Engineer: The chemical problem here is a surface that is greasy in the middle and charged at the edges. The target is a Fic family protein from Syntrophomonadaceae bacterium; many Fic proteins attach AMP to other proteins. Its helices present L19, L22, F23, F78 and L86, while R5, K7, K70, D71 and D94 sit around them. A binder has to cover the oily part without burying charges that have no partner. Ours is an 80-residue minibinder made of three helices, with helices 1 and 2 supplying most of the contacts.

Target: MTAARAKEIVFTEEMICKLHFLFYNAIDSEQAGRYRSHQVFITGTEYVPPAPEEVPALMKDFTARLNEKKDRMHPVLFAAFAHRRLVDIHPFTDGNGRAARGKADR

Starting design: MKKSFLLLLFLIVLAHLASDDGEDNFKFLMKNRKEDTAAFKNFYETGSLSGLREFFGKSKSPRFRKAMEEQLDKYEKEEQ

The predicted pose of the binder on its target:
Amino acid sequence: MTAARAKEIVFTEEMICKLHFLFYNAIDSEQAGRYRSHQVFITGTEYVPPAPEEVPALMKDFTARLNEKKDRMHPVLFAAFAHRRLVDIHPFTDGNGRAARGKADR
Amino acid sequence: MKKSFLLLLFLIVLAHLASDDGEDNFKFLMKNRKEDTAAFKNFYETGSLSGLREFFGKSKSPRFRKAMEEQLDKYEKEEQ
């Protein structure tokens, strides 16, 4: 039975990767849509992002949290949550909020 | 600033996928053409918003379209 929300979307890792592909495929076709396979560091902070082997499990948890929150949270707060978590996990080589030289985030 | 702005757009798009018209927005985003992905590269390399404005302007969702236009306008104003 199709209720009023028959078109409700479910966040998945695939969806996030496809969105990253859209944004970055023309910029870096080899990394677009793929979780990083190497350790990365964020310029200007002592925070060290997770090891690459941790990324898939963290992204699985991240999408679960997005689905929990999408109907319960003000859109601005939802965006802030997604932003903070994505920056912390840093799942892609580009598009994670890493300012390559720190200056791009101004 | 271009990398951080692309992240902001990515996150705003992600938030709009949670909205009532999220499936329609996702279908729009996935119907991109090669020149649409080139708009992101052009912005990344040159700072020009024209390709991104054209791409997001094709959305049939007024709420989504306005939200993207507002972010592009804010970025352009802050660059001045």

Engineer: What kind of evidence do we have?

Analyst: The structures and the effects on binding are all computed; none of them has been measured. Whether any of these designs really binds is unknown.

Engineer: The first candidate changes L to I at position 14, in helix 1. Both side chains are greasy and similar in size. What happens?

Analyst: The substitution is predicted to weaken binding greatly, so the starting design remains the best design so far. L14 rests against the target's F11. With I14 the model gives no interface reliable enough to read, so the contacts cannot explain the loss. Similar size and greasiness evidently do not guarantee a similar result.

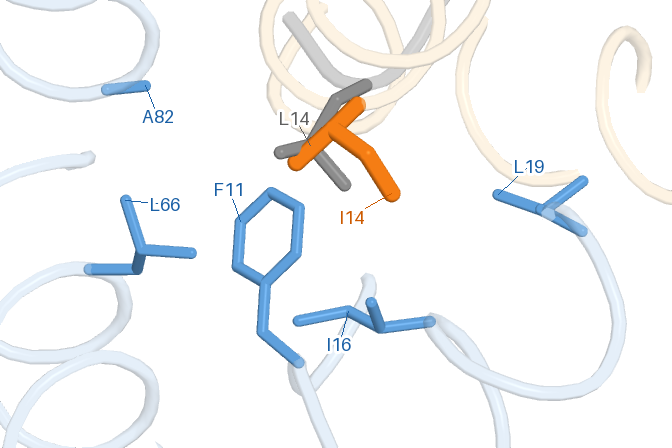
Close-up of L14I, with the old side chain in gray, the new one in orange and target residues F11, I16, L19, L66 and A82 in blue. Here and below, any dashes link polar atoms that lie close in one sampled model; a bond that most other predictions lack is treated as absent in the text.

Engineer: The next candidate makes two changes in helix 2: N to S at position 32 and F to I at position 40. How does the pair do?

Analyst: Predicted affinity is far lower, and neither change is kept. In the best design so far, N32 only grazes the target's L22, whereas F40 lies against the target's L22 and F23. Swapping F40 for isoleucine removes an aromatic ring from that greasy patch, which may contribute. The new interface is again too uncertain to read, and the pair was not separated, so the blame cannot be assigned.

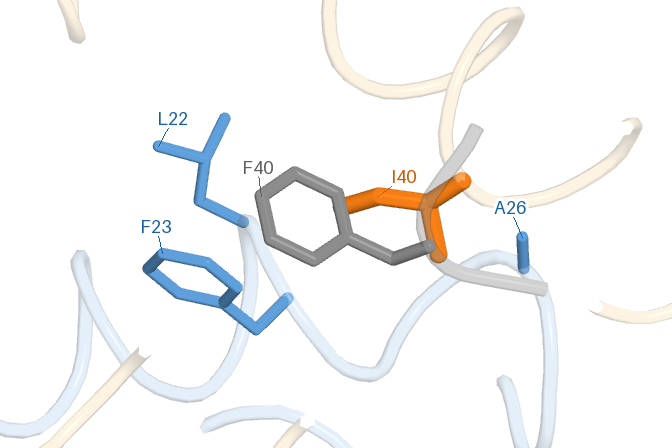
Close-up of F40I, with target residues L22, F23 and A26.

Engineer: Now a single substitution, D to F at position 36 in helix 2. It trades a negative charge for a large aromatic ring.

Analyst: This one is predicted to strengthen binding, and it becomes the best design so far. D36 has no lasting contact with the target. F36 lies against the target's L22 and F23, probably because a greasy ring suits that oily surface better than a charge does. Some neighbors rearrange: the binder's F40 and F55 lose their contact with L22, while V13 reaches F23 and A15 reaches P75 on the target.

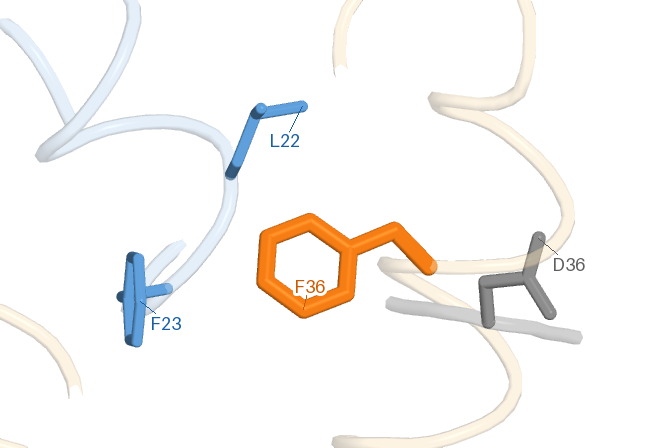
Close-up of D36F, with target residues L22 and F23.

Engineer: With F36 in place, the next candidate combines A to N at position 18, at the end of helix 1, with Y to M at position 44 in helix 2.

Analyst: Together they are computed to be strongly unfavorable, so the design with F36 stays in front. A18 nestles against the target's F11, K70 and F78; N18 keeps K70 and F78 but loses F11. M44 still meets the target's I27, as Y44 does. A bulkier, polar side chain at 18 may fit poorly beside those rings, but this pair alone cannot show which change does the harm.

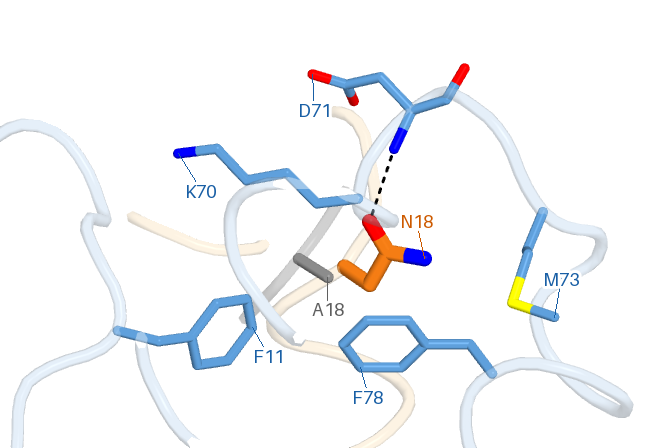
Close-up of A18N, with target residues F11, K70, D71, M73 and F78.

Engineer: Another pair: L to S at position 11 in helix 1, and D to K at position 20 in the loop after it. One gives up a greasy side chain, the other reverses a charge.

Analyst: Predicted affinity rises, and both changes are carried forward. L11 sits against the target's A82 and H83. S11 touches A79 and H83, and its side chain also hydrogen-bonds to the backbone of H83. D20 has no lasting partner in the previous best, while K20 comes loosely near the target's D71, an opposite charge. A small polar residue beside H83 is a plausible source of the gain, though the two changes were never tested apart.

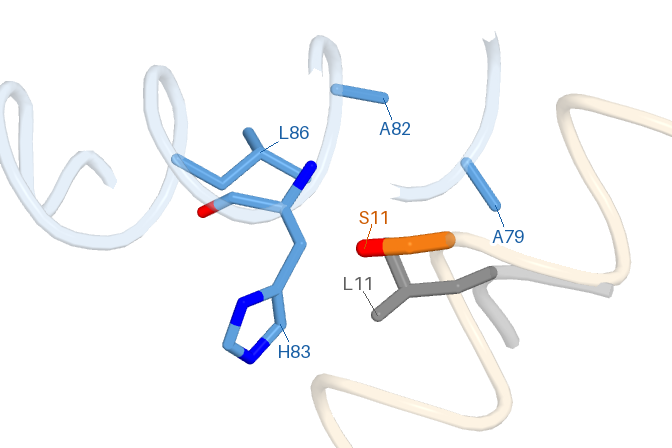
Close-up of L11S, with target residues A79, A82, H83 and L86.

Engineer: Next, M to E at position 30 in helix 2, on its own.

Analyst: It is predicted to weaken binding, so M30 stays for now. The methionine rests on the target's L22, and the glutamate holds no lasting contact. The likely reason is that a charged side chain cannot replace a greasy one against leucine. The binder's E23 also loses its contact with the target's K7, while S11 gains one with A82.

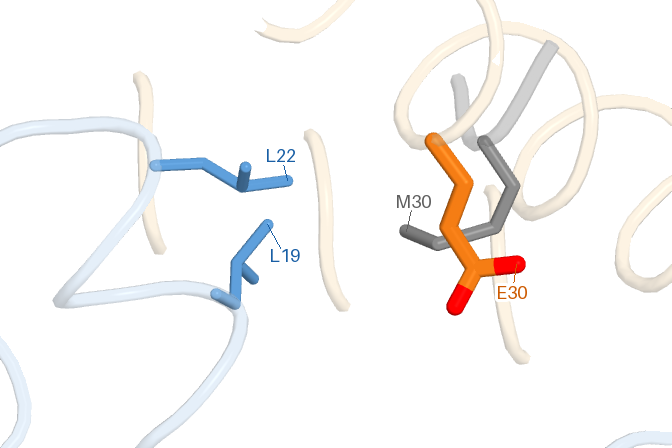
Close-up of M30E, with target residues L19 and L22.

Engineer: Back to position 18 in helix 1, this time A to Q alone.

Analyst: Predicted affinity falls sharply, and alanine is retained. Oddly, Q18 still touches the target's F11, K70 and F78. What changes is the link to the target's D71: a hydrogen bond between the two backbones gives way to one from the glutamine side chain to D71's backbone. The contact list does not account for so large a loss. Extra bulk in a tight spot is a reasonable guess.

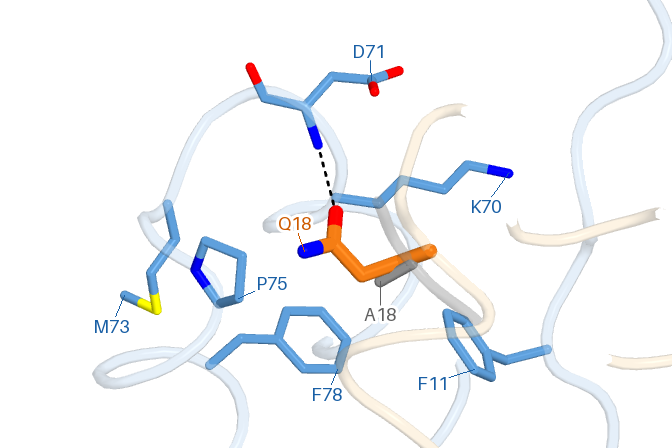
Close-up of A18Q, with target residues F11, K70, D71, M73, P75 and F78.

Engineer: Would a greasy side chain do better there? The candidate is A to M at position 18.

Analyst: It is also computed to be highly unfavorable, and A18 remains. M18 reaches the target's L66 and keeps K70 and F78, but contact with F11 and the backbone hydrogen bond to D71 both disappear. Farther away, the binder's K3 loses its salt bridge with the target's D94. Since polar and greasy replacements both fare badly here, size looks like the common problem.

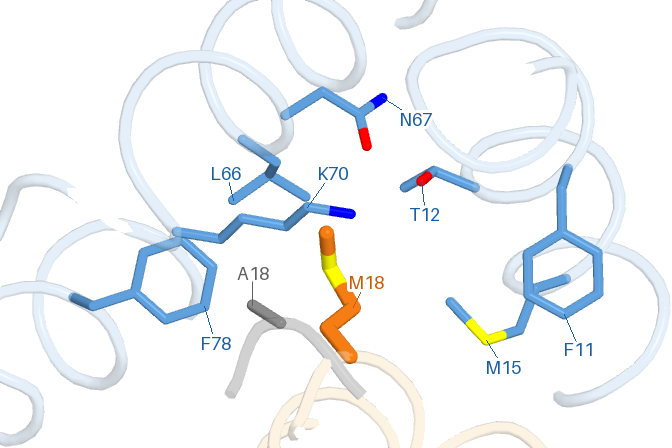
Close-up of A18M, with target residues F11, T12, M15, L66, N67, K70 and F78.

Engineer: Now three changes in helix 2: M to E at position 30 again, T to Q at position 37, and F to N at position 40.

Analyst: As a set they are predicted to strengthen binding, and all three enter the best design so far. E30 only grazes the target's L22. Q37's side chain hydrogen-bonds to the backbone of F21 and touches L22, where T37 had bonded to the backbone of L22 and touched A26. N40 keeps F40's contact with the target's F23 and adds a side-chain hydrogen bond to its backbone. Polar side chains that reach exposed backbone may be what helps, and they could outweigh the cost seen for E30 alone. The individual shares are unknown, and the K3 salt bridge with D94 is lost along the way.

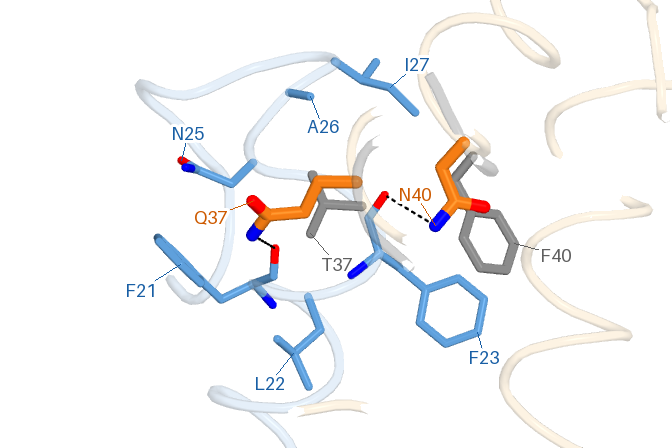
Close-up of T37Q and F40N, with target residues F21, L22, F23, N25, A26 and I27.

Engineer: The next candidate changes F to V at position 10 and S to I at position 11, both in helix 1, plus E to V at position 30 in helix 2. Every new side chain is greasy.

Analyst: Predicted affinity drops by a large margin, and none of the three is kept. F10 spans the target's I16, L19, H20, F23 and L86; V10 keeps only L19 and F23, as expected of a smaller side chain. I11 stays on H83 and adds L86, and V30 meets K18. The binder's L7, however, loses H83, L86 and V87. The shrinking of F10 is a likely contributor, but the three changes cannot be separated.

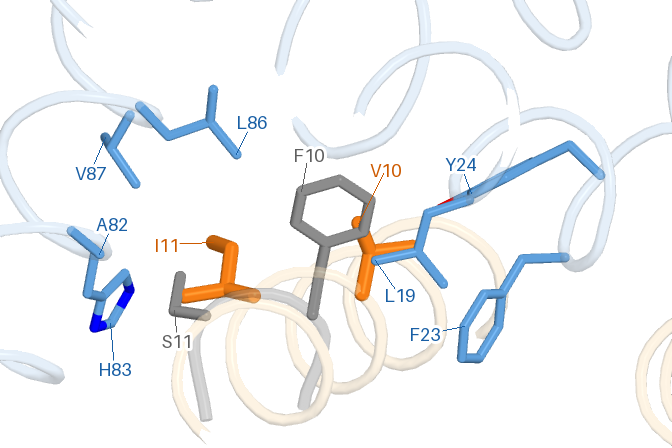
Close-up of F10V and S11I, with target residues L19, F23, Y24, A82, H83, L86 and V87.

Engineer: What about R to F at position 33 in helix 2, a positive charge exchanged for an aromatic ring?

Analyst: Predicted affinity is essentially unchanged, so R33 stays. The arginine lies along the target's L22, and the phenylalanine touches it only lightly. New contacts elsewhere, including a salt bridge from the binder's E30 to the target's K18, may offset that. An added ring is no help unless it settles against the surface.

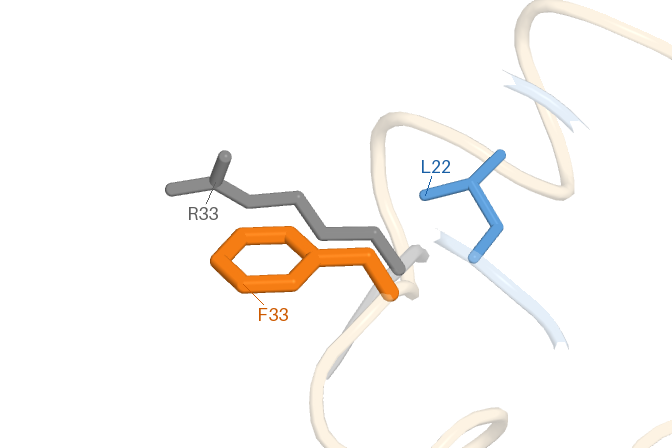
Close-up of R33F, with target residue L22.

Engineer: A wider combination follows: L to R at position 8 in helix 1, with F to Y at position 26 and Q to Y at position 37 in helix 2.

Analyst: The set is computed to be roughly neutral, and the best design so far does not change. R8 has a weaker hold on the target's H83 than L8 does. Y26 gives up M15 for light touches on I9 and K18. Y37 loses the hydrogen bond to F21's backbone but meets L22 and N25. Small gains and losses may cancel, though the combination hides what each one does.

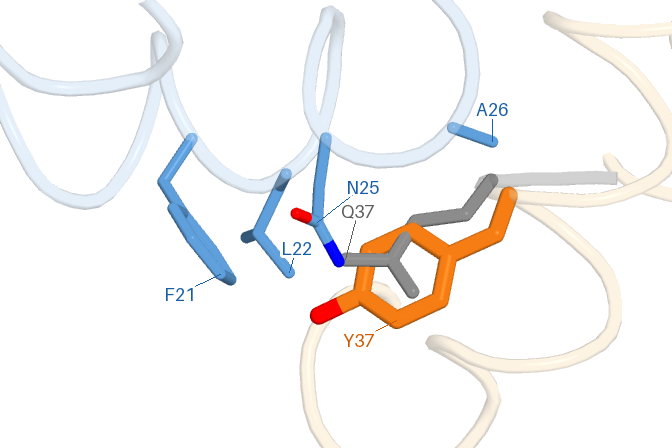
Close-up of Q37Y, with target residues F21, L22, N25 and A26.

Engineer: Then Q to S at position 37 alone, a much shorter polar side chain.

Analyst: No real change in binding is predicted, and Q37 is kept. S37 loses the hydrogen bond to F21's backbone and only brushes the target's F21, L22, N25 and A26. That bond therefore seems to contribute little by itself, which suggests the site is forgiving here.

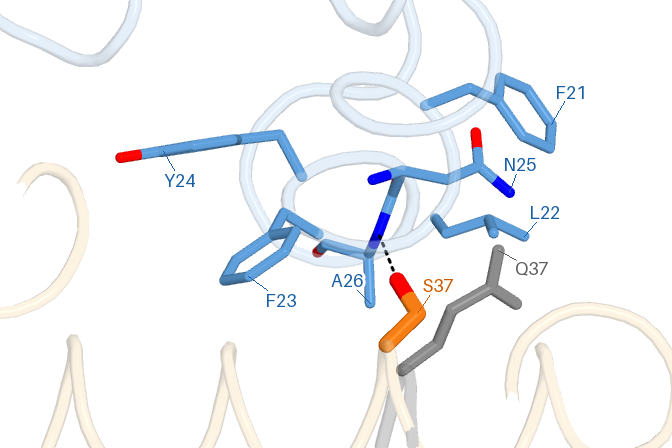
Close-up of Q37S, with target residues F21, L22, F23, Y24, N25 and A26.

Engineer: Next is L to E at position 29 in helix 2.

Analyst: It is predicted to weaken binding severely, so L29 stays. The leucine makes only light contact with the target's L19 and L22, yet with E29 the whole binder shifts in the model. L7 loses L86 and V87, and F10 loses I16. A charge probably sits badly in such greasy surroundings, and the damage spreads well beyond the residue itself.

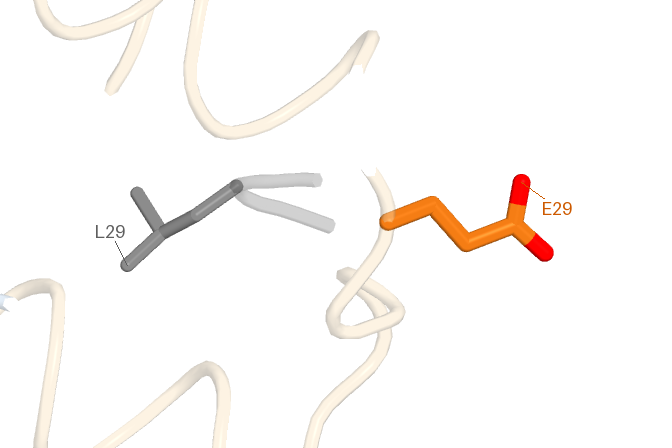
Close-up of L29E, with the old binder laid onto the new pose and no target residue close enough to be drawn.

Engineer: Does a charge matter as much at position 37? The candidate is Q to E.

Analyst: Hardly: predicted affinity stays about level, and the glutamine is retained. E37 exchanges the hydrogen bond to F21's backbone and the contact with L22 for a hydrogen bond and contact with the target's N25. A polar neighbor may give the charge an acceptable place to go.

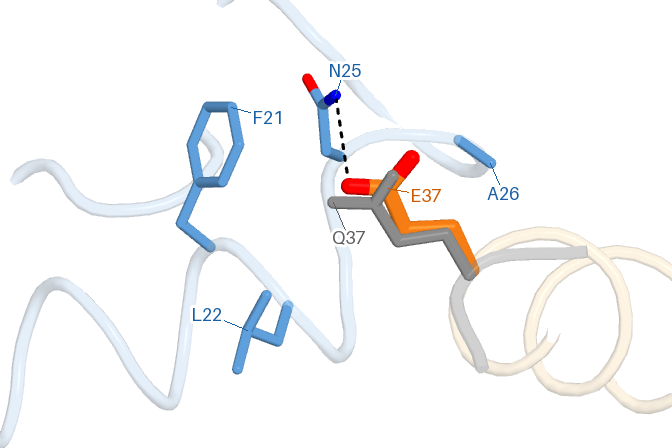
Close-up of Q37E, with target residues F21, L22, N25 and A26.

Engineer: Now E to A at position 23, at the start of helix 2. It removes a negative charge near the target's R5 and K7.

Analyst: The model sees almost no difference in binding, so E23 remains. The glutamate only skims R5, K7 and I9, and A23 rests against K7. Opposite charges nearby seem to earn little when the contact is this loose.

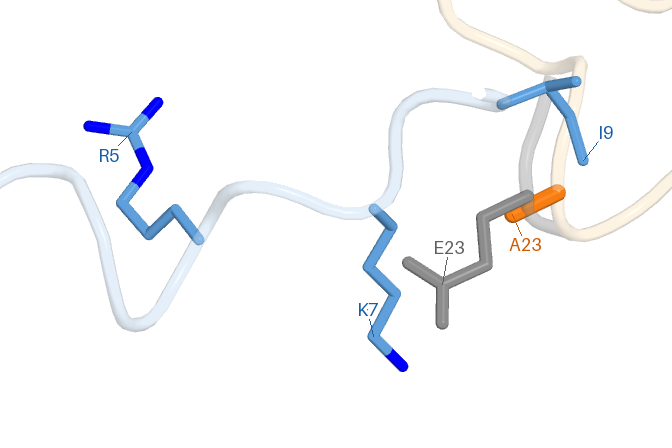
Close-up of E23A, with target residues R5, K7 and I9.

Engineer: Three changes at the end of helix 1 come next: L to M at position 14, L to Y at position 17 and A to Y at position 18.

Analyst: The trio is computed to be very unfavorable, and all three original residues stay. L14, L17 and A18 all meet the target's F11, and none of their replacements does. Y17 gains a side-chain hydrogen bond to K70's backbone and touches P75 and F78, but M14 and Y18 make only glancing contact and the binder moves. Too much bulk for this corner is the likely trouble, with no way to divide it among the three.

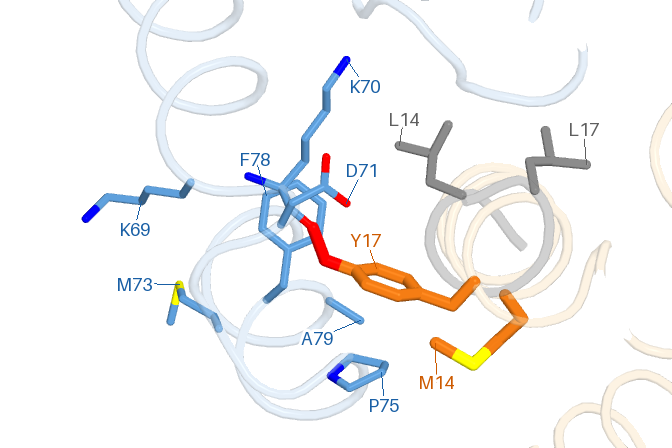
Close-up of L17Y and L14M, with the old binder laid onto the new pose and target residues K69, K70, D71, M73, P75, F78 and A79.

Engineer: And F to Y at position 10 in helix 1, which keeps the ring and adds a hydroxyl?

Analyst: Predicted affinity barely moves, so F10 stays. Y10 still covers the target's L19, H20, F23 and L86, and its contact with I16 becomes a side-chain hydrogen bond to that residue's backbone. Keeping the ring probably preserves most of what this position offers.

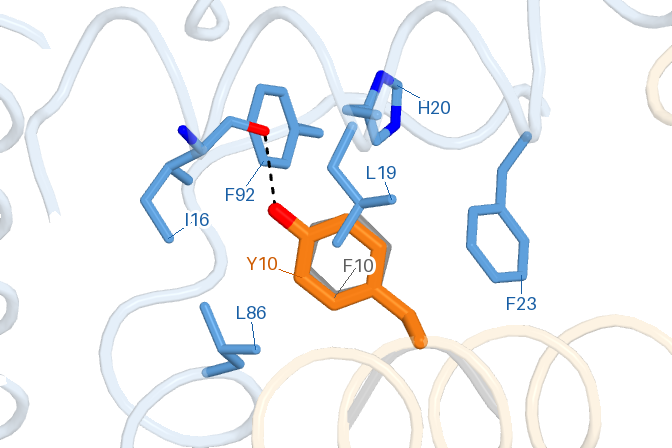
Close-up of F10Y, with target residues I16, L19, H20, F23, L86 and F92.

Engineer: Which design leads at the end, and how does it differ from the start?

Analyst: The leader is the design that took in E30, Q37 and N40, on top of F36, S11 and K20. Its predicted affinity is far higher than that of the starting design, and its modelled interface is confident.

Final design: MKKSFLLLLFSIVLAHLASKDGEDNFKFLEKNRKEFQAANKNFYETGSLSGLREFFGKSKSPRFRKAMEEQLDKYEKEEQ

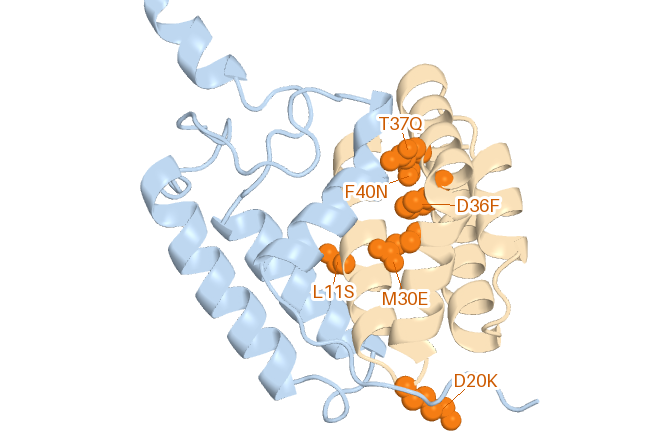
The whole final complex, with the target in pale blue, the binder in pale orange and the side chains that differ from the start as orange spheres.

Engineer: So what does this target want from a binder?

Analyst: The predictions favor a greasy helix 1 with a few exact fits. Position 10 needs a large aromatic ring: tyrosine does as well as phenylalanine, while valine appears only in a failing combination. Position 14 favors leucine, since isoleucine alone is costly. Position 18 favors alanine; glutamine and methionine each fail alone, and asparagine and tyrosine fail in company, so avoid bulk there. At position 11, serine beside the target's H83 looks good, though its gain came together with K20.

In helix 2, position 36 favors phenylalanine over the target's L22 and F23, the clearest single gain. Position 29 should stay greasy, because glutamate there upsets the whole pose. Asparagine at 40 looks useful for reaching F23's backbone, but it was tested only alongside other changes. Glutamate at 30 is costly alone and acceptable only within the set that brought Q37 and N40. Positions 23, 33 and 37 are tolerant and offer room to vary.

More broadly, the predictions favor filling the oily center with side chains of the proper size, using polar groups where they can reach the target's backbone, and keeping charges away from greasy spots where they find no partner.